Substitutions in a nanobody against a Bradyrhizobium phage tail assembly protein

The target is a phage tail assembly protein from an unclassified Bradyrhizobium, and the sequence used here may be just one domain of it.

Target sequence: MTASSGRALKARRVTKSAKAERMTEAAKDGAQQQDAPKPNNIIPLSEPVKFGEETIKQLEYRKPTGRDIVECGHPLKFDFASDPPQITLDERKMAAMMSVLYRQPPSVISQLSPNDWTTAAWALAGFFTPDLMKL

The site combines the target's C-terminal helix and the tail that follows it with a strand and nearby loops from earlier in the chain. The binder is a 121-residue nanobody, numbered sequentially rather than by an antibody scheme.

Starting nanobody: QVQLVETGGGSVQAGDSLTLSCAASERIENFFLMGWYRQVPGKEREPVAALFIHNGRTNYADSVEGRFTISRDNAKNTMYLRMSSLKPEDTAVYYCAADSDPRYLLGFDYWGQGTQVTVSS

Here is the predicted structure of the unmutated complex.
């Protein structure tokens, strides 16, 4: 069965095999194992961040609007020529977006552990992807 | 080694409702994206609905928008597809899918075995 668009191939053969091999061990060790149940908009930190006398143990985001994109830039880059389509973060724009949506100073965002930063960034990324059914 | 198991399929009449369940062998929070696909024999598997695990955003195929609702219960490691106002055109094998690699759109790594939904006129 050959897809005329990339969607069918992405859903079945190429995507499953390649992604499973590359991501199996790293992705499954995600930092979000400790806190449940949680509201959908809360990201707990595996390594809390100090800001002044406060210790920040979690991030809470609001939903973005188009204004946030105008102010921060679009935080994702898309490669629709690849099969499956790929997305990557624009790290500088995503960090600005994280500061705005998590309502934290840029210094807090920049102090997040790499794992916490990545988790928090990808939690927001879904707001900025195109409609998956129109790809 | 992730396992996904669909349940809840069956035969119903047009206009009826049906809810599918997808039980995951791991915590749902470990995934970036989960979704439902369906396949009619002789046709390509098509996406039906998708759910971004961390922020709850949903996407639906135009043919099911307003009739189907994807949801999840993290405590039960289960994703759901609530299907209402079913039509004969919704007859298909329904598969749940999950993706832990956020770099690939609709690049689902894990698939269930499928459950049959049949909608009679």

All the structures and binding changes described here are computational predictions, not observations. Each step modifies the current lead, initially the starting nanobody, and is compared with it.

1. The first step puts phenylalanine in place of Arg27, a CDR1 residue with no consistent target contact. The variant ranks about level with the current lead and is not kept. The nanobody settles a little differently, with the ring against the target's Met23 and Ala26. That patch lies outside the main site and seems to offer little reward.

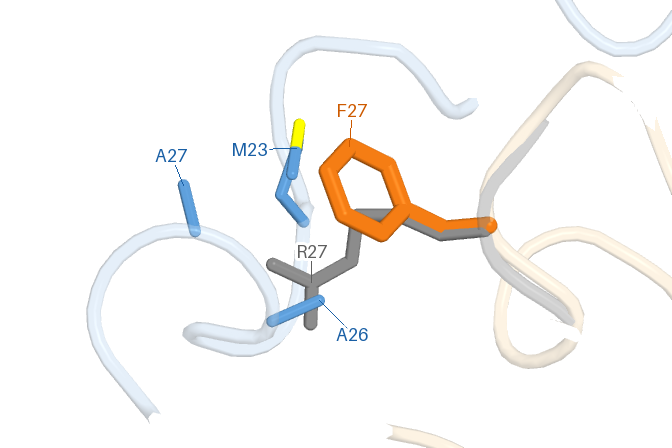
Phenylalanine in place of Arg27 near the target's Met23, Ala26 and Ala27, with the old side chain gray, the new one orange and target residues blue. These views use one predicted model apiece and draw its polar contacts as dashes; only those that persist from model to model count as bonds in the text.

2. Next come tyrosine in place of Arg27 and phenylalanine in place of Tyr110 in CDR3. Neither original residue has a lasting contact. Again the ranking is essentially unchanged, and the lead stays. In a shifted pose, Tyr27 meets the target's Lys19, Phe110 remains unengaged, and the nanobody's Arg103 reaches the target's Trp122. New contacts evidently need not improve predicted binding.

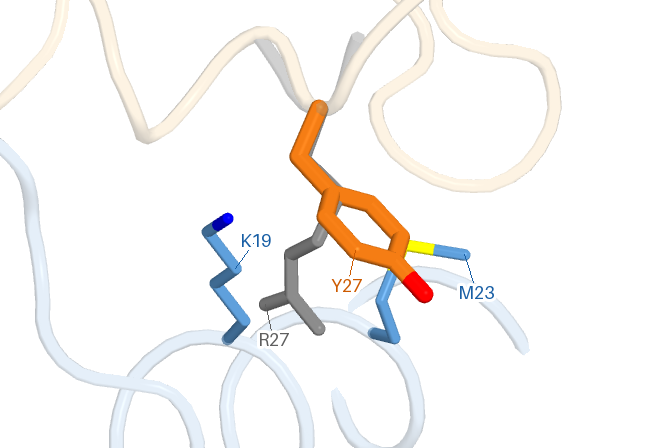
Tyrosine in place of Arg27, with the target's Lys19 and Met23.

3. This step tries tyrosine in place of Asn59. The CDR2 asparagine lies against Asp131 and Met133 in the target's tail and hydrogen-bonds to the backbone of its Leu132. The variant ranks lower and is dropped. No reliable binding arrangement emerges, so the explanation is an inference: a bulky ring probably cannot reproduce a short amide's close approach to the backbone.

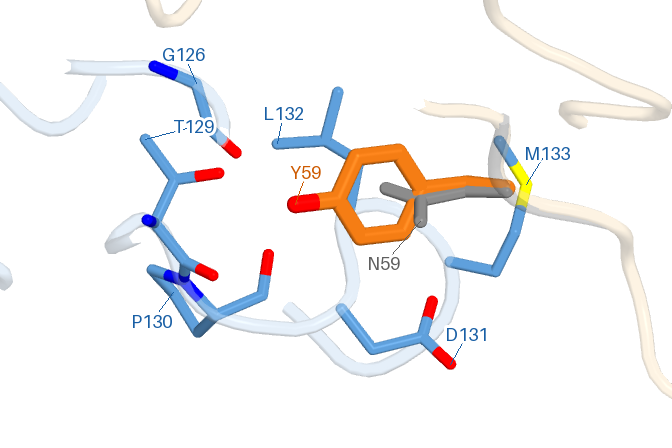
Tyrosine in place of Asn59 beside the target's Asp131, Leu132 and Met133.

4. Now aspartate goes in place of Asn55, a CDR2 residue resting against the target's Tyr61 and Phe127. It scores below the current lead, and the model cannot place it with confidence. The shape hardly changes, which suggests that the trouble is a negative charge partly buried beside aromatic rings.

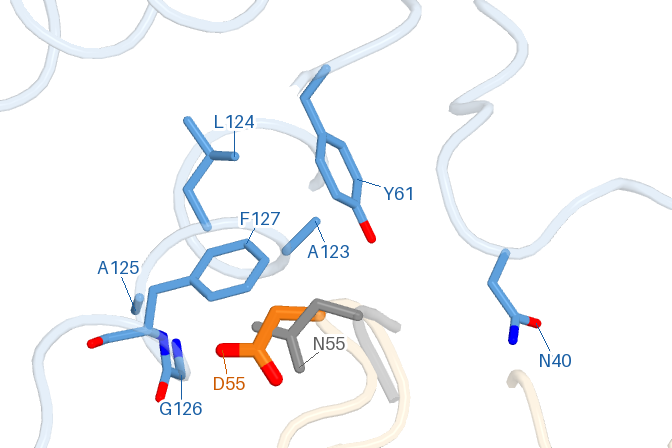
Aspartate in place of Asn55, with the target's Tyr61, Gly126 and Phe127.

5. Two substitutions arrive together: isoleucine in place of Phe52 in CDR2 and alanine in place of Leu105 in CDR3. Phe52 covers the target's Gly126, Thr129 and Leu132. Leu105 makes a backbone hydrogen bond with the target's Pro85 and nestles among its Pro85, Ile87, Thr129 and Leu135. The pair ranks far lower, with no trustworthy pose. Both substitutions remove hydrophobic bulk from the middle of the interface, a plausible cause, though their shares cannot be separated.

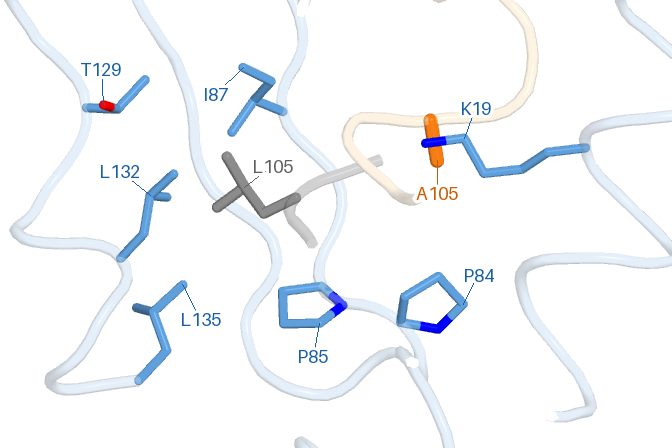
Alanine in place of Leu105 among the target's Pro85, Ile87, Thr129 and Leu135.

6. Back at the CDR2 contact with the target's Tyr61 and Phe127, this step puts phenylalanine in place of Asn55. The result ranks lower than the current lead, and its placement is uncertain. Aromatic neighbors might seem to invite another ring, but there is probably too little room beside the target's helix.

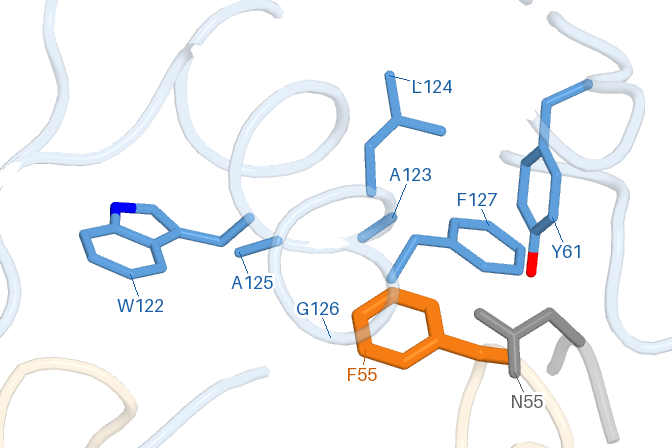
Phenylalanine in place of Asn55, with the target's Tyr61, Gly126 and Phe127.

7. Here isoleucine goes in place of both Phe52 and Asn59. The ring normally lies over the target's Gly126, Thr129 and Leu132, while the amide bonds to that leucine's backbone. This variant scores far below the lead and yields no dependable complex. Isoleucine offers neither a flat face nor a side-chain hydrogen bond, so either substitution, or both, could be responsible.

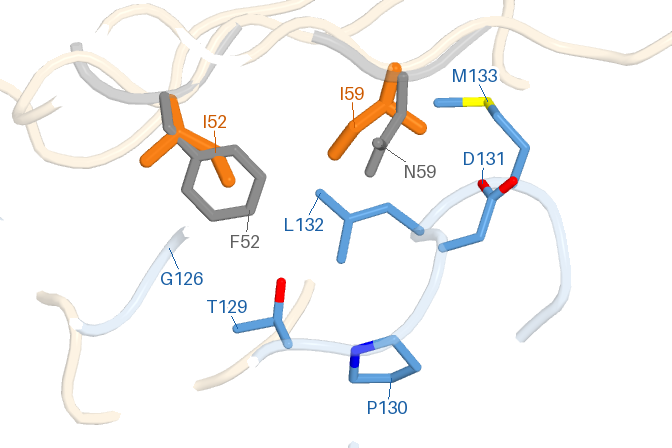
Isoleucine in place of both Phe52 and Asn59, along the target's Gly126, Thr129, Leu132 and Met133.

8. The next substitution is aspartate alone in place of Phe52, the ring over the target's Gly126, Thr129 and Leu132. It ranks lower, again without a well-defined pose. Glycine leaves a flat stretch of surface that suits an aromatic face, and a small carboxylate would likely cover it poorly. The same loss of coverage may contribute to the results with isoleucine.

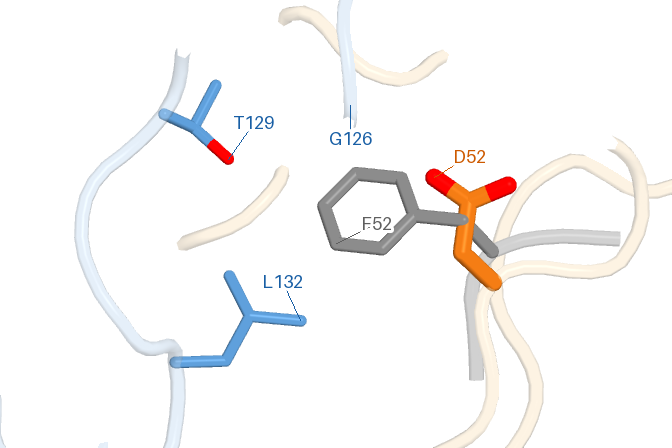
Aspartate in place of Phe52, facing the target's Gly126, Thr129 and Leu132.

9. This step uses glycine in place of Arg57. The CDR2 arginine hydrogen-bonds to the backbone of the target's Gly126, Thr129 and Pro130, and also to the Thr129 side chain. The variant scores below the current lead, and the model is unsure where it sits. Backbone carbonyls exposed at the end of a helix are good partners for arginine, and removing the side chain presumably leaves them unserved.

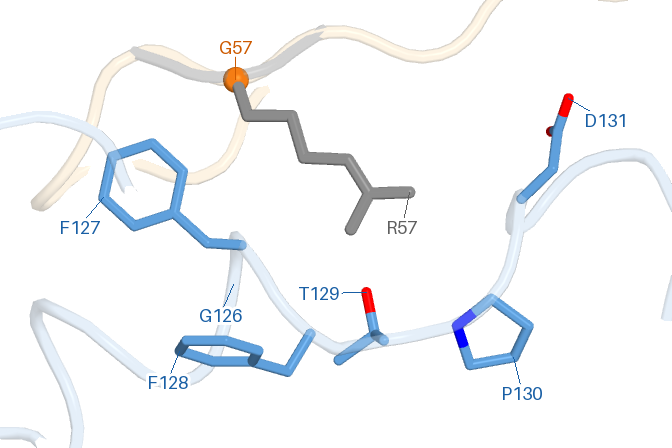
Glycine in place of Arg57 near the target's Gly126, Thr129 and Pro130.

10. CDR3 receives lysine in place of Ser100 and glutamine in place of Asp109. The serine only grazes the target's Met23, and the aspartate has no regular partner. The variant scores about even with the lead and is set aside. Neither new side chain holds onto the target, although the pose moves and the nanobody's Leu105 reaches the target's Pro130. These positions appear tolerant of this shift in charge.

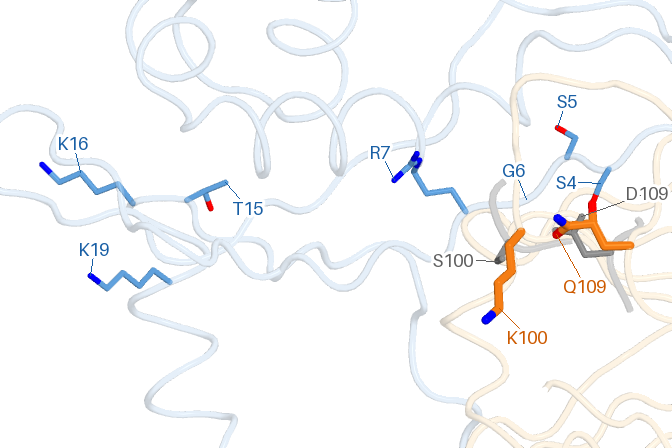
Lysine in place of Ser100 and glutamine in place of Asp109, with target residues including Arg7, Lys16 and Lys19.

11. Also in CDR3, alanine goes in place of Gly107, which has no persistent target contact. The variant ranks higher and becomes the current lead. The pose adjusts, and the new methyl group touches the target's Arg7. That small contact may help, but alanine also restricts backbone motion and could steady the loop carrying the nanobody's Leu105 and Leu106.

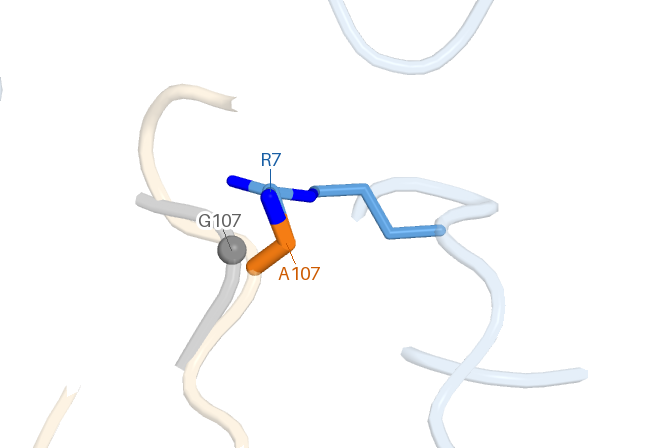
Alanine in place of Gly107 beside the target's Arg7.

12. On the Ala107 lead, this step puts threonine in place of Asn55, which now touches the target's Tyr61, Gly126 and Phe127. It scores above the lead and is carried forward. Thr55 keeps the Gly126 and Phe127 contacts but leaves Tyr61. As the nanobody resettles, its Phe32 meets the target's Ala125, and its Arg57 loses the bond to the target's Thr129 side chain. A compact, neutral residue with some hydrophobic surface probably suits this spot better than charged aspartate or bulky phenylalanine.

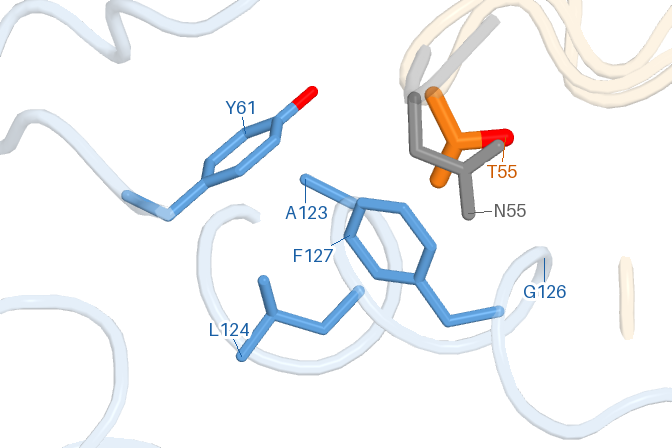
Threonine in place of Asn55, with the target's Tyr61, Leu124, Gly126 and Phe127.

13. Next is serine in place of Thr55, which sits against the target's Gly126 and Phe127. The variant ranks lower, so threonine stays. Serine touches the same residues, and the shifted pose even restores the bond from the nanobody's Arg57 to the target's Thr129 side chain. The contacts alone do not explain the drop. Threonine's extra methyl may fill the space more snugly or stiffen the turn.

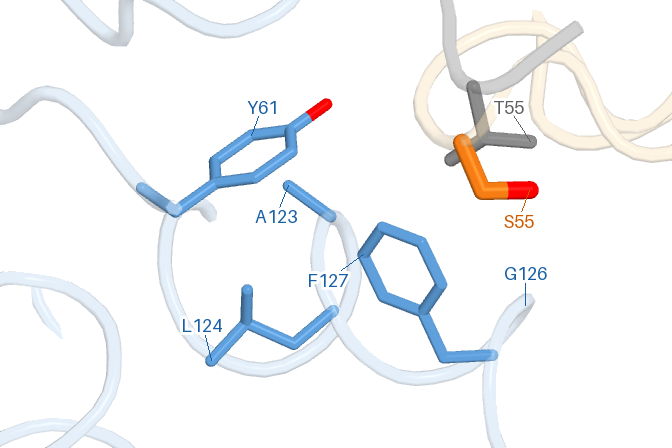
Serine in place of Thr55, with the target's Leu124, Gly126 and Phe127.

14. This step tries isoleucine in place of Pro102, the CDR3 residue lying against the target's Trp122. It scores far below the current lead and is discarded. Isoleucine still touches the tryptophan, and in the altered pose so does the nanobody's Phe32, so no missing contact accounts for the result. Proline may be needed to shape the loop just before the nanobody's Arg103 and Leu105, which pair backbone to backbone with the target's Ile87 and Pro85.

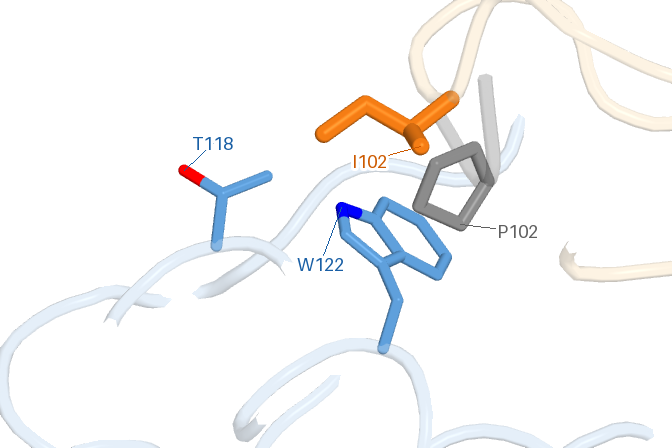
Isoleucine in place of Pro102 near the target's Thr118 and Trp122.

15. The next pair is leucine in place of Phe32 in CDR1 and lysine in place of Tyr110 in CDR3. Phe32 contacts the target's Ala125, while Tyr110 stays clear of the interface. The variant ranks far lower, and no convincing pose is found. Leucine may fit the target's helix less well, or lysine may remove aromatic support for CDR3 that phenylalanine preserves in step 2. Neither substitution is tested alone.

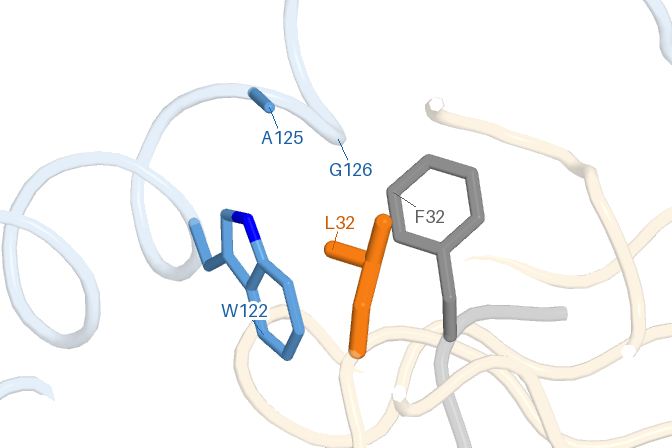
Leucine in place of Phe32, with the target's Trp122, Ala125 and Gly126.

16. At the base of CDR3, glutamine goes in place of Asp99, which has no stable contact with the target. The variant ranks higher and takes over as the current lead. Gln99 does not engage the target either, but the pose changes. The nanobody's Arg57 regains its bond to the target's Thr129 side chain, while Asn59 and Leu105 settle against the target's Leu132 and Pro130, respectively. The benefit is probably indirect, perhaps because removing a charge lets the loop sit differently.

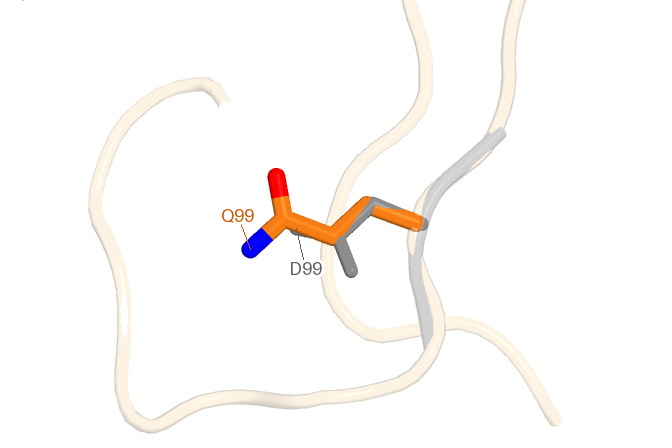
Glutamine in place of Asp99, with no target residue close enough to be shown.

17. CDR2 now takes serine in place of His54 and alanine in place of Thr58. His54 makes a backbone hydrogen bond to the target's Tyr61 and rests against its Ala123, whereas Thr58 has no firm contact. The pair scores above the current lead, and both substitutions are kept. Ser54 retains the histidine's contacts and adds side-chain hydrogen bonds to Tyr61 and the Ala123 backbone, while Ala58 touches nothing consistently. With the pose readjusted, the nanobody's Phe32 reaches the target's Ile87, but Asn59 leaves the target's Asp131 and Leu105 leaves its Pro130. A small hydroxyl fitting between polar groups is an appealing explanation, though a contribution from alanine cannot be excluded.

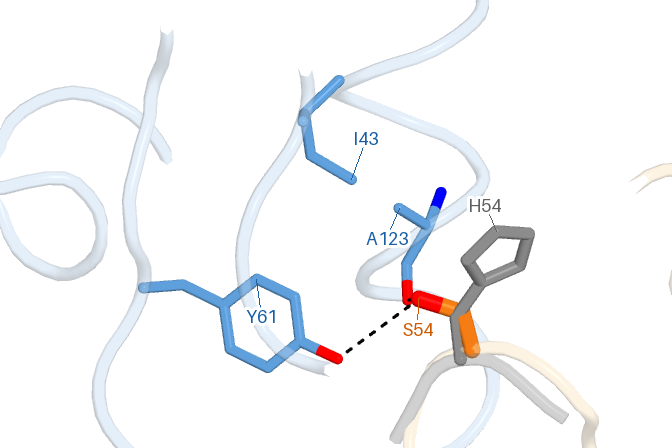
Serine in place of His54, with the target's Ile43, Tyr61 and Ala123.

The best design overall is the one from step 17, carrying Ser54, Thr55, Ala58, Gln99 and Ala107. It ranks far higher than the starting nanobody, and its interface is predicted with confidence. In this complex, Thr55 also touches the target's Leu124, and Ala107 lies against the target's Pro84 rather than Arg7.

Final nanobody: QVQLVETGGGSVQAGDSLTLSCAASERIENFFLMGWYRQVPGKEREPVAALFISTGRANYADSVEGRFTISRDNAKNTMYLRMSSLKPEDTAVYYCAAQSDPRYLLAFDYWGQGTQVTVSS

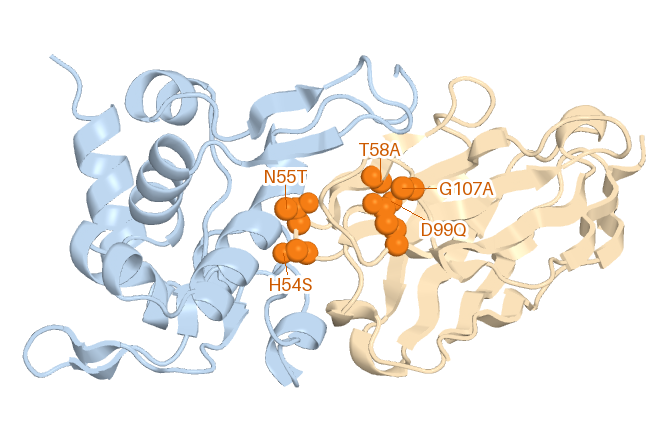
The whole final complex, with the target pale blue, the nanobody pale orange and the side chains that differ from the start as orange spheres.

For this target, the predictions favor a close fit by CDR2 along the helix end and tail. That means an aromatic ring at nanobody position 52 over the target's Gly126, Thr129 and Leu132, with arginine at 57 and asparagine at 59 to bond to the exposed backbone. Position 55 does best with compact, neutral threonine, and serine at 54, tested only alongside Ala58, suits the space by the target's Tyr61 and Ala123.

In CDR3, the predictions favor proline at 102 against the target's Trp122, backbone pairing with its Pro85 and Ile87, alanine at 107 and glutamine at 99. The nanobody's Phe32 and Leu105 provide hydrophobic cover and look worth keeping, although each is changed only as part of a pair. Its framework also meets the target's tail, with Pro47 against Met133 and Asp62 in a salt bridge to Lys134, but neither is tested.

The changes to avoid, by these predictions, are a negative charge at 52 or 55, a large ring at 55 or 59, trimming Thr55 to serine, and giving up Arg57 or Pro102. Aromatics at 27 and added positive charge at 100 and 109 bring no clear predicted gain.